# Reading a nanobody interface on ComEA, one mutation at a time

One arginine stands out on the target surface: it sits on a helix, and the nanobody's framework meets it with a glutamate, pairing opposite charges in a salt bridge. The target is the competence protein ComEA from an unclassified Acidobacteriota, and ComEA proteins bind DNA during natural transformation. Structures and binding changes alike are computed here, not measured.

Target sequence: MIEDMQQRGAKVSEQEFPVILDYLTTHFLGEALQPLNLNTASQIDLEAAGGLLRREAAAVIRYREQHGRFKTLDDLKNVPGLDFKKIENRRDSLVVM

Starting nanobody: QVQLVESGGGSVQPGESLRLSCQASGRISDFSNVAWYRQAPGKQRELVARIWRDGSLDYGDSAWGRFTISRDNTRNTVYLQMTSLNVEDTAVYYCNGIHFPPGLGGFFLNYWGRGTQVTVSS

Predicted complex (target, then binder):
Amino acid sequence: MIEDMQQRGAKVSEQEFPVILDYLTTHFLGEALQPLNLNTASQIDLEAAGGLLRREAAAVIRYREQHGRFKTLDDLKNVPGLDFKKIENRRDSLVVM
Amino acid sequence: QVQLVESGGGSVQPGESLRLSCQASGRISDFSNVAWYRQAPGKQRELVARIWRDGSLDYGDSAWGRFTISRDNTRNTVYLQMTSLNVEDTAVYYCNGIHFPPGLGGFFLNYWGRGTQVTVSS
């Protein structure tokens, strides 16, 4: 995220970058910001941030262990027992990398 | 910066009730969801109950109609009413809050309380 800001031609010096990062950390991070990546997320993060039940989160992890990394969010339609509508409502909060 | 503080735990006998409270230092309505999890010794942390911003509810298998989650936005508090407690409900109960900051798609803030002990023994 911060790297994209620098790449888009904002005139951010090496002195200004730590100030911007500190501002974001101070105003948003009493806890660390975390990506919700389907390919690396823990079971508890899938439950809490993904809004899945324990069995659904376990099914996602089992699926990626057995079938390899997800390539798109739509690959979740192949996970047995997963209510995909829960995921659809939160597409903007998910990352597939 | 938000903190979540659990209270209301304690020791009770089987069949009794407890009400747990989770108080947020910020606005509880800013969370996408607030949930109770529990962890017994030697077990994985498991969802007990969750309340979404829109008021919809999730219950874990362990709750089975015995536990009720509710929210009071004016007190910045989420409650877990536990009834018909049994020995298998003995655990540390954790409050969890999830925040998706506007404009930061793909990222979330994950707040955990320190937990409150519930012990059920005869």

Residues are numbered sequentially along each chain, not by an antibody scheme. The arginine is target Arg54, and its partner is binder Glu46. Nearby, binder Arg50 in CDR2 hydrogen-bonds to the target backbone around Gly51. Most other contacts come from the long CDR3 loop, which lies against target helices and the loop from Glu31 to Leu36. Each variant below is compared with the reference, meaning the best design so far.

## 1. Ser32Thr and Gly106Phe

Scoring of this pair against the target places it about level with the reference in predicted binding, so the starting design stays. Ser32, in CDR1, has no steady target contact, and neither does Thr32. Gly106, in CDR3, offers only its backbone, which hydrogen-bonds with the backbones of target Leu36 and Asp92. Phe106 keeps those bonds and adds packing on Met1, Met5, Ser93 and Val95. Meanwhile, binder Tyr37 loses its packing on Ala48, which may offset part of the gain.

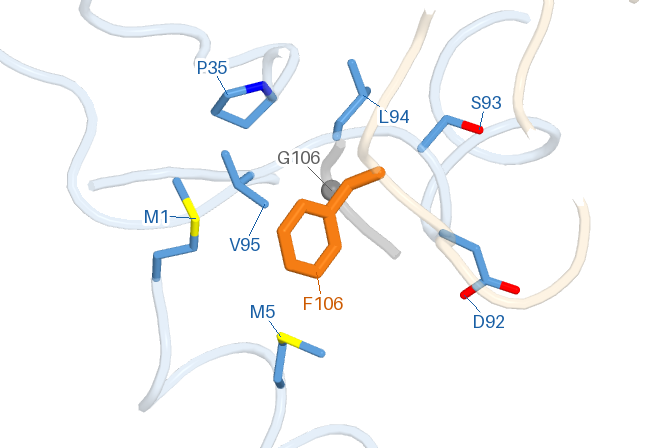
Gly106Phe in close-up, with the old side chain gray, the new one orange and target residues, including Met1, Met5, Ser93 and Val95, blue. These views use one predicted model apiece and draw its polar contacts as dashes; some don't hold up in repeat predictions, and the text doesn't count them.

## 2. Ile98Thr

The predicted consequence of this mutation is weakened binding, and the reference is unchanged. Ile98 is a CDR3 residue whose greasy side chain packs on Ala48 and Ala49, two small residues on a target helix. The model gives no reliable placement for Thr98, so its new contacts cannot be read. A likely reason for the drop is polarity: threonine brings a hydroxyl to a surface that offers isoleucine hydrophobic contact.

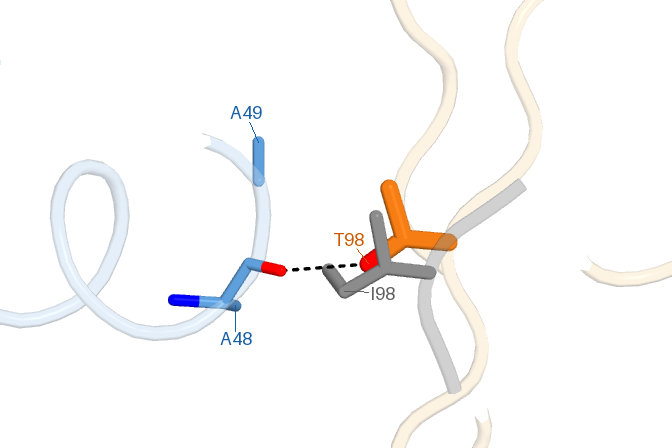
Ile98Thr beside target Ala48 and Ala49.

## 3. Phe100Ser and Gly106Ser

With this pair, the predicted affinity of the binder for the target stays about where it was, and the reference is kept. Phe100, in CDR3, packs on target Ala49 and Ser93, whereas Ser100 makes no steady contact. At 106, serine keeps the backbone bond with Asp92 but not the one with Leu36, and it packs on Ser93. The contacts show more loss than gain, so they do not explain the level result, and the pair does not show what either mutation does alone.

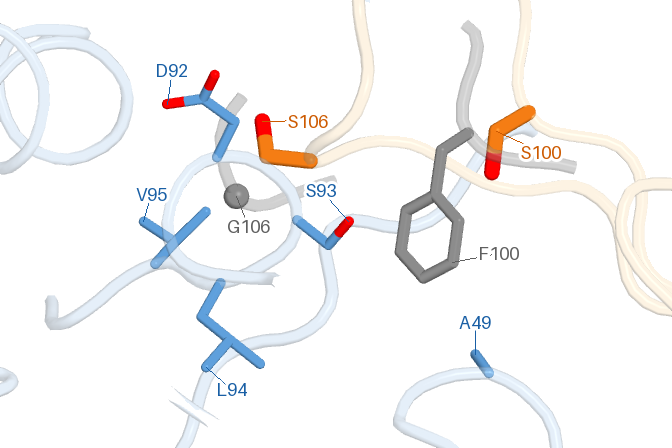
Phe100Ser and Gly106Ser near target Ala49, Asp92 and Ser93.

## 4. Ile98His and Phe107Tyr

Looking at this pair, the predicted call is that it reduces binding, so neither mutation is carried forward. In the reference, Ile98 packs on Ala48 and Ala49, while Phe107, further along CDR3, packs on Leu33, Gln34 and Pro35 in a target loop. Neither new side chain is placed reliably. Histidine, like threonine before it, is more polar than isoleucine, which may contribute, but the share owed to Tyr107 is unknown.

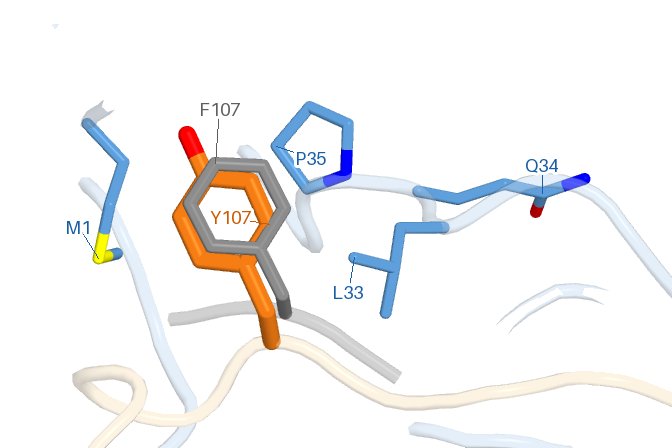
Phe107Tyr, laid onto the earlier design's pose, near target Leu33, Gln34 and Pro35.

## 5. Asn96Val and Ile98Leu

Scoring of this pair places it far below the reference in predicted binding, and the reference stands. Asn96, in CDR3, only grazes target Ala48; Ile98 makes the firmer contact with Ala48 and Ala49. Both replacements lack a dependable modelled position. Leucine is as hydrophobic and as large as isoleucine, so lost greasiness cannot be the explanation at 98. The fault may lie in leucine's different shape, in Val96, or in both.

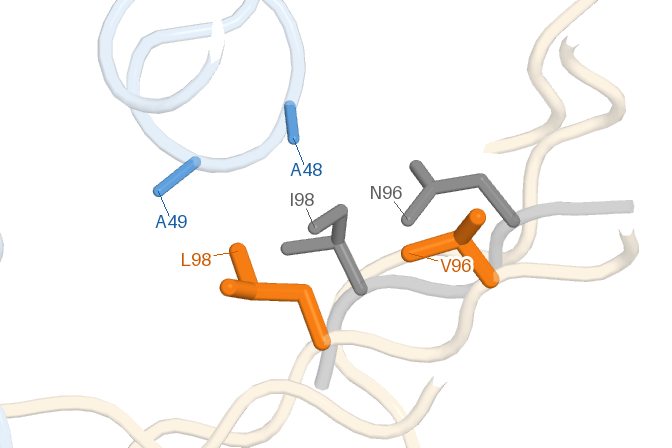
Asn96Val and Ile98Leu near target Ala48 and Ala49.

## 6. Gly106Phe and Asn110Ser

The predicted consequence of this pair is strengthened binding, and both mutations enter the reference. Phe106 keeps the backbone bonds with Leu36 and Asp92 and now packs on Val12, Pro35, Ser93, Leu94 and Val95. Asn110, also in CDR3, gives up a hydrogen bond to target Asp45, and Ser110 merely brushes Ala32. Elsewhere, binder Leu104 gains packing on Phe28, Phe107 gains packing on Leu24, and Tyr111 gains a hydrogen bond to Glu31. Because Gly106Phe came out level when paired with Ser32Thr, the improvement cannot be assigned to Phe106 alone; Ser110 may matter, but it is not tested by itself.

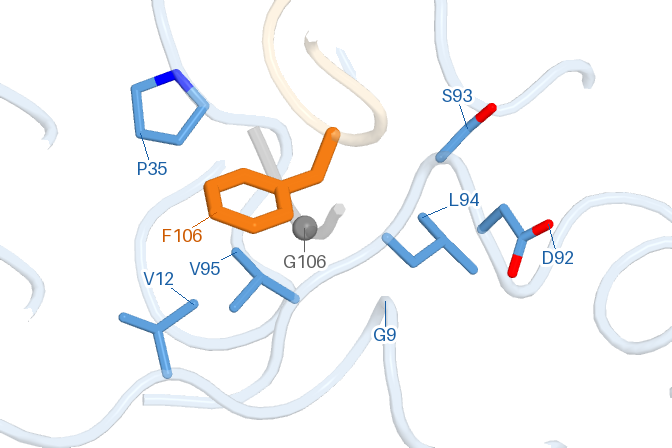
Gly106Phe near target Val12, Pro35, Ser93, Leu94 and Val95.

## 7. Phe107Ile

With this mutation, the predicted affinity rises, and Ile107 joins Phe106 and Ser110 in the reference. Phe107 by now packs on a broad hydrophobic patch: Phe17, Ile20, Leu21 and Leu24 on a target helix, plus Leu33, Gln34 and Pro35 in the loop. Ile107 keeps only Phe17, Leu33 and Pro35, while binder Pro101 gains packing on Phe28. Isoleucine suits the greasy surroundings, but a shorter list of contacts does not explain why it should do better than phenylalanine.

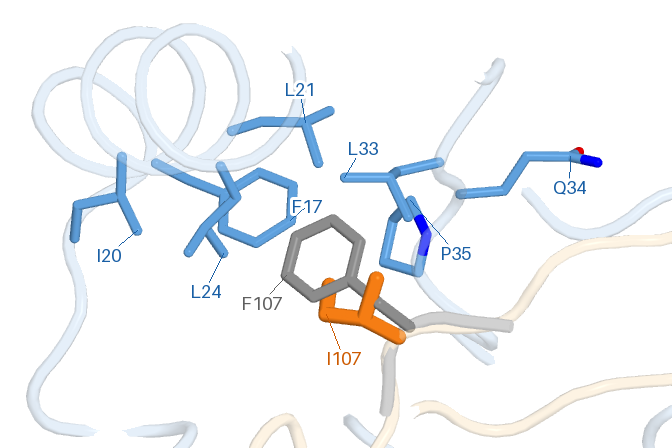
Phe107Ile near target Phe17, Leu21, Leu24, Leu33 and Pro35.

## 8. Asn33Pro and Phe100Leu

Looking at this pair, the predicted call is a large reduction in binding, and the reference is retained. The side chain of Asn33, in CDR1, hydrogen-bonds to the backbone of target Ala48, and Phe100 packs on Ala49 and Ser93. The model settles on no position for either new residue. Proline's side chain has no group that could replace asparagine's hydrogen bond, which probably hurts. The contribution of Leu100 remains unseparated.

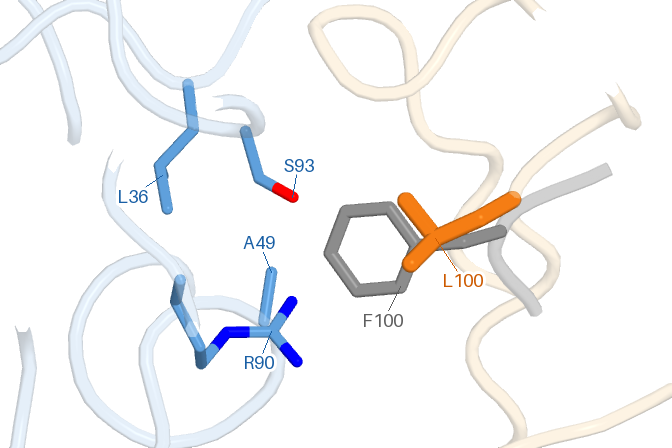
Phe100Leu near target Ala49 and Ser93.

## 9. Phe31Leu and Ser32Thr

Scoring of this pair places it above the reference in predicted binding, so Leu31 and Thr32 are both carried forward. The two positions are neighbors in CDR1, and none of the four side chains, old or new, makes a steady target contact. The contacts therefore offer no explanation. Ser32Thr was part of a level pair earlier, but Phe31Leu is not tried alone, so the credit stays with the combination.

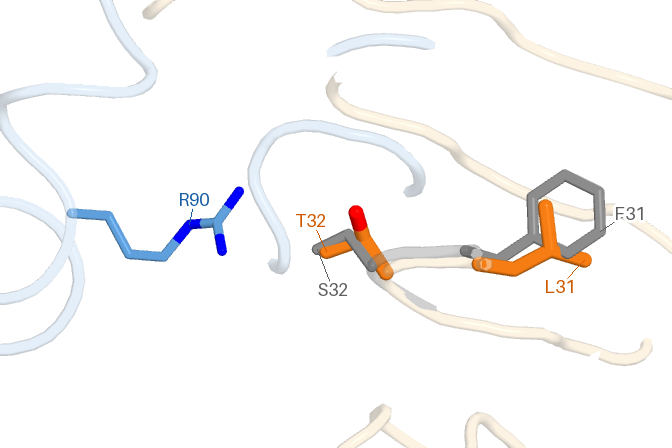
Phe31Leu and Ser32Thr, with target Arg90 shown.

## 10. Ile107Leu and Phe108Ile

The predicted consequence of this pair is severely weakened binding, and the reference does not change. Ile107 packs on Ile2, Phe17, Leu33, Gln34 and Pro35. Its neighbor Phe108 packs on Gln34, Pro35, Leu36, Asp45 and Ala49, and its backbone bonds with that of Gln34. Neither replacement has a trustworthy modelled placement. Both stay hydrophobic, so loss of an aromatic ring at 108 is one plausible cause, though this pair cannot separate it from the change at 107.

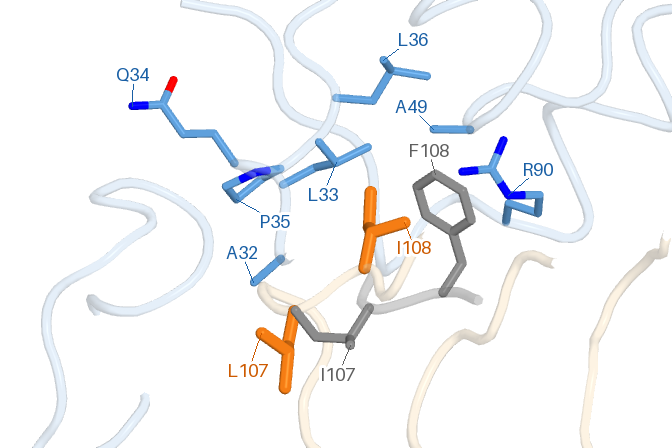
Ile107Leu and Phe108Ile near target Leu33, Gln34, Pro35, Leu36 and Ala49.

## 11. Gly103Tyr

With this mutation, the predicted affinity falls, and glycine remains in the reference. Gly103, in CDR3, makes a backbone-to-backbone hydrogen bond with target Met1. Tyr103 loses it and only skims Gln6. Binder Gln44 also loses its hydrogen bond to Arg54. A bulky side chain where glycine has none may push the loop out of its earlier position.

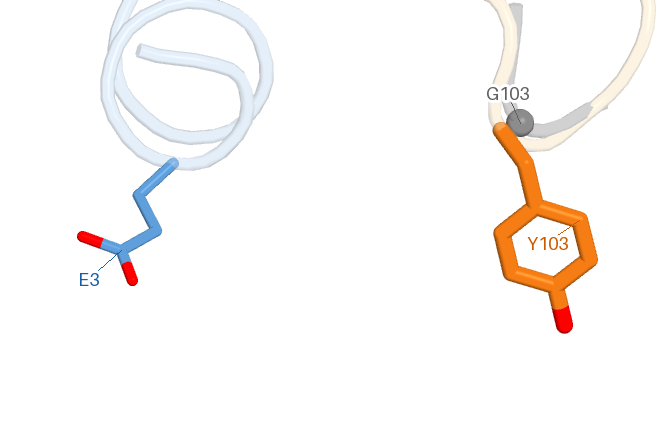
Gly103Tyr, with target Glu3 shown.

## 12. Phe108Met

Looking at this single mutation, the predicted call is a large reduction in binding, so Phe108 is kept. Phe108 sits against Gln34, Pro35, Leu36, Asp45 and Ala49, with its backbone bonded to Gln34. Met108 has no reliable modelled placement. Methionine is hydrophobic and fairly large but not aromatic, so the ring itself may be what this pocket rewards.

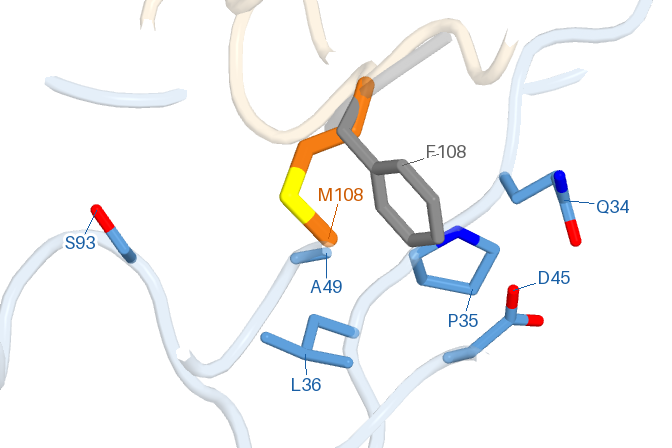
Phe108Met, laid onto the earlier design's pose, near target Gln34, Pro35, Leu36, Asp45 and Ala49.

## 13. Phe100Val and Gly103Ser

Scoring of this pair places it far below the reference in predicted binding, and neither mutation is adopted. Phe100 packs on Ala49 and Ser93, while the backbone of Gly103 bonds with that of Met1. The modelled positions of Val100 and Ser103 are too uncertain to interpret. Valine is smaller than phenylalanine and has no ring, which could cost contact, but serine at 103 could equally be responsible.

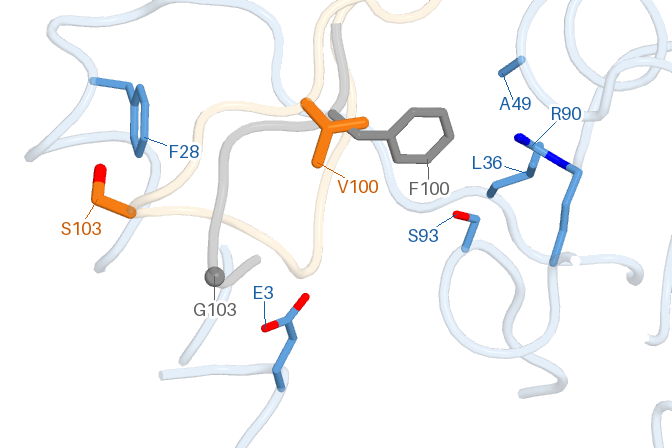
Phe100Val and Gly103Ser, laid onto the earlier design's pose, near target Ala49 and Ser93.

## 14. Phe106Trp

The predicted consequence of this mutation is essentially preserved binding, so the reference keeps Phe106. Both aromatic residues pack on Phe17, Pro35, Ser93, Leu94 and Val95 and retain the backbone bonds with Leu36 and Asp92. Trp106 adds Ala10, Val12 and Met97 but gives up Ile2 and Gln6. Next door, Ile107 loses its packing on Phe17, Gln34 and Pro35. The larger ring system's extra reach is probably offset by these losses.

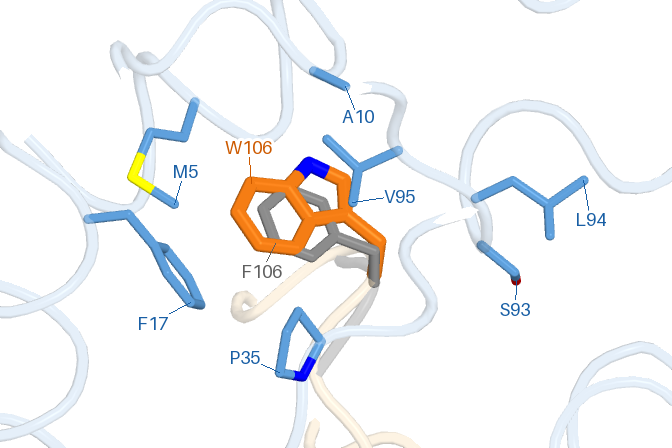
Phe106Trp near target Ala10, Phe17, Pro35, Ser93, Leu94 and Val95.

## 15. Ile107Ser

With this mutation, the predicted affinity falls sharply, and Ile107 stays. Of its contacts with Ile2, Phe17, Leu33, Gln34 and Pro35, Ser107 retains only Leu33. Binder Pro101 gains packing on Leu33, but Leu104 loses Phe28, and Phe106 loses both its packing on Phe17 and its backbone bond with Asp92. Serine is probably too small and polar for this hydrophobic patch.

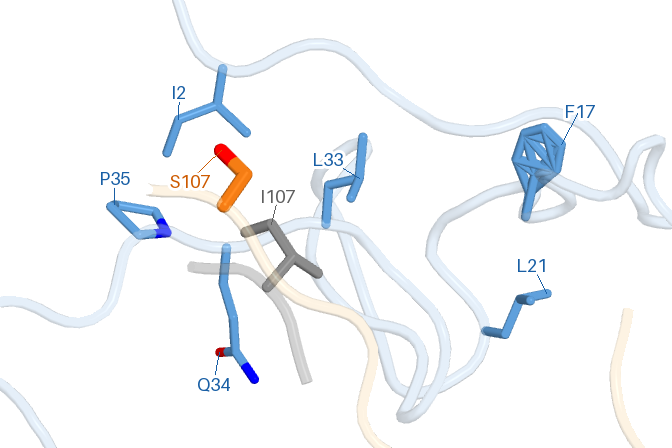
Ile107Ser near target Ile2, Phe17, Leu33, Gln34 and Pro35.

## 16. Asp58Ile

Looking at this mutation, the predicted call is a large reduction in binding, so Asp58 remains. Asp58, in CDR2, hardly meets target Gly51, whereas Ile58 packs on Leu53. Tyr37 gains a hydrogen bond to Glu47, Arg45 packs on Ile44, and Arg50 packs on Ala48. Against that, Arg50 loses its hydrogen bonds to the backbones of Glu47 and Gly51, and Gln44 loses its bond to Arg54. The lost polar contacts probably outweigh the added packing.

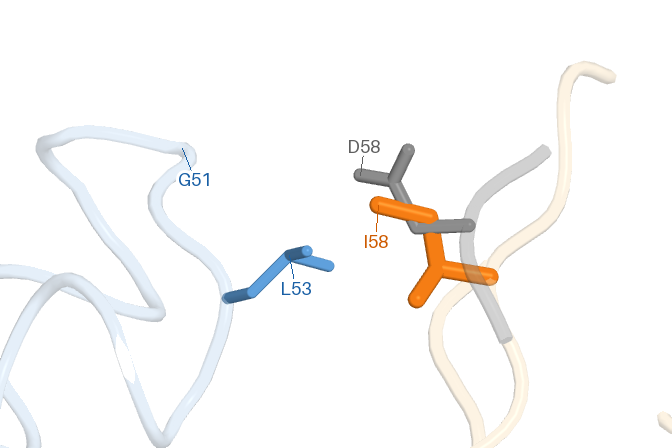
Asp58Ile near target Gly51 and Leu53.

## The best design and what this target wants

The best design overall carries Phe31Leu, Ser32Thr, Gly106Phe, Phe107Ile and Asn110Ser, and is predicted to bind far better than the starting nanobody. Confidence in its modelled interface is moderate.

Final nanobody: QVQLVESGGGSVQPGESLRLSCQASGRISDLTNVAWYRQAPGKQRELVARIWRDGSLDYGDSAWGRFTISRDNTRNTVYLQMTSLNVEDTAVYYCNGIHFPPGLGFIFLSYWGRGTQVTVSS

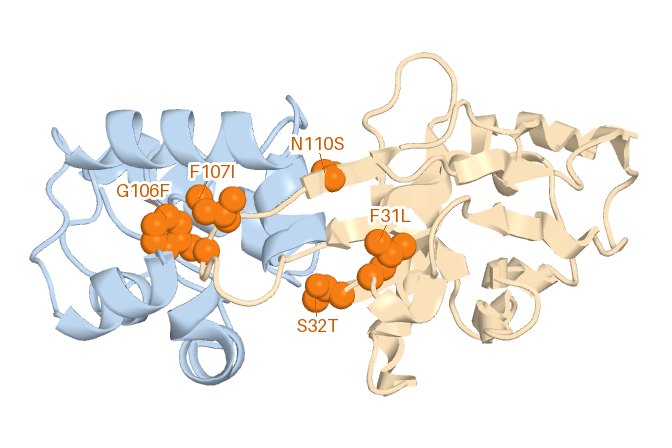
The whole final complex, with the target pale blue, the binder pale orange and the side chains that differ from the start shown as orange spheres.

The predictions favor a CDR3 that is hydrophobic where it meets the target, with a specific side chain at each position. Position 108 carries the clearest demand: keep phenylalanine, since methionine alone costs a great deal and isoleucine fails as part of a pair. Position 107 favors isoleucine over phenylalanine and should not become serine; leucine and tyrosine appear only in losing pairs. At 98, keep isoleucine against Ala48 and Ala49. Threonine is worse there, and histidine and leucine are unpromising but not isolated.

At 106, a large aromatic can reach the hydrophobic surface around Pro35 and Val95, and phenylalanine and tryptophan are predicted to perform alike. The benefit of Phe106 over glycine is still tied to its partner mutation. Position 103 favors glycine over tyrosine. Position 100 is unsettled: serine is tolerated in one pair, while leucine and valine sit in pairs that fail badly.

On the polar side, keep Asp58, whose replacement by isoleucine accompanies the loss of Arg50's hydrogen bonds. Asn33 is worth keeping for its bond to Ala48, though proline there is tested only in a pair. Glu46 and Gln44 both engage Arg54 and are sensible to preserve, although neither is mutated here. The gain from Leu31 and Thr32 is best treated as a property of the pair, without a contact to explain it.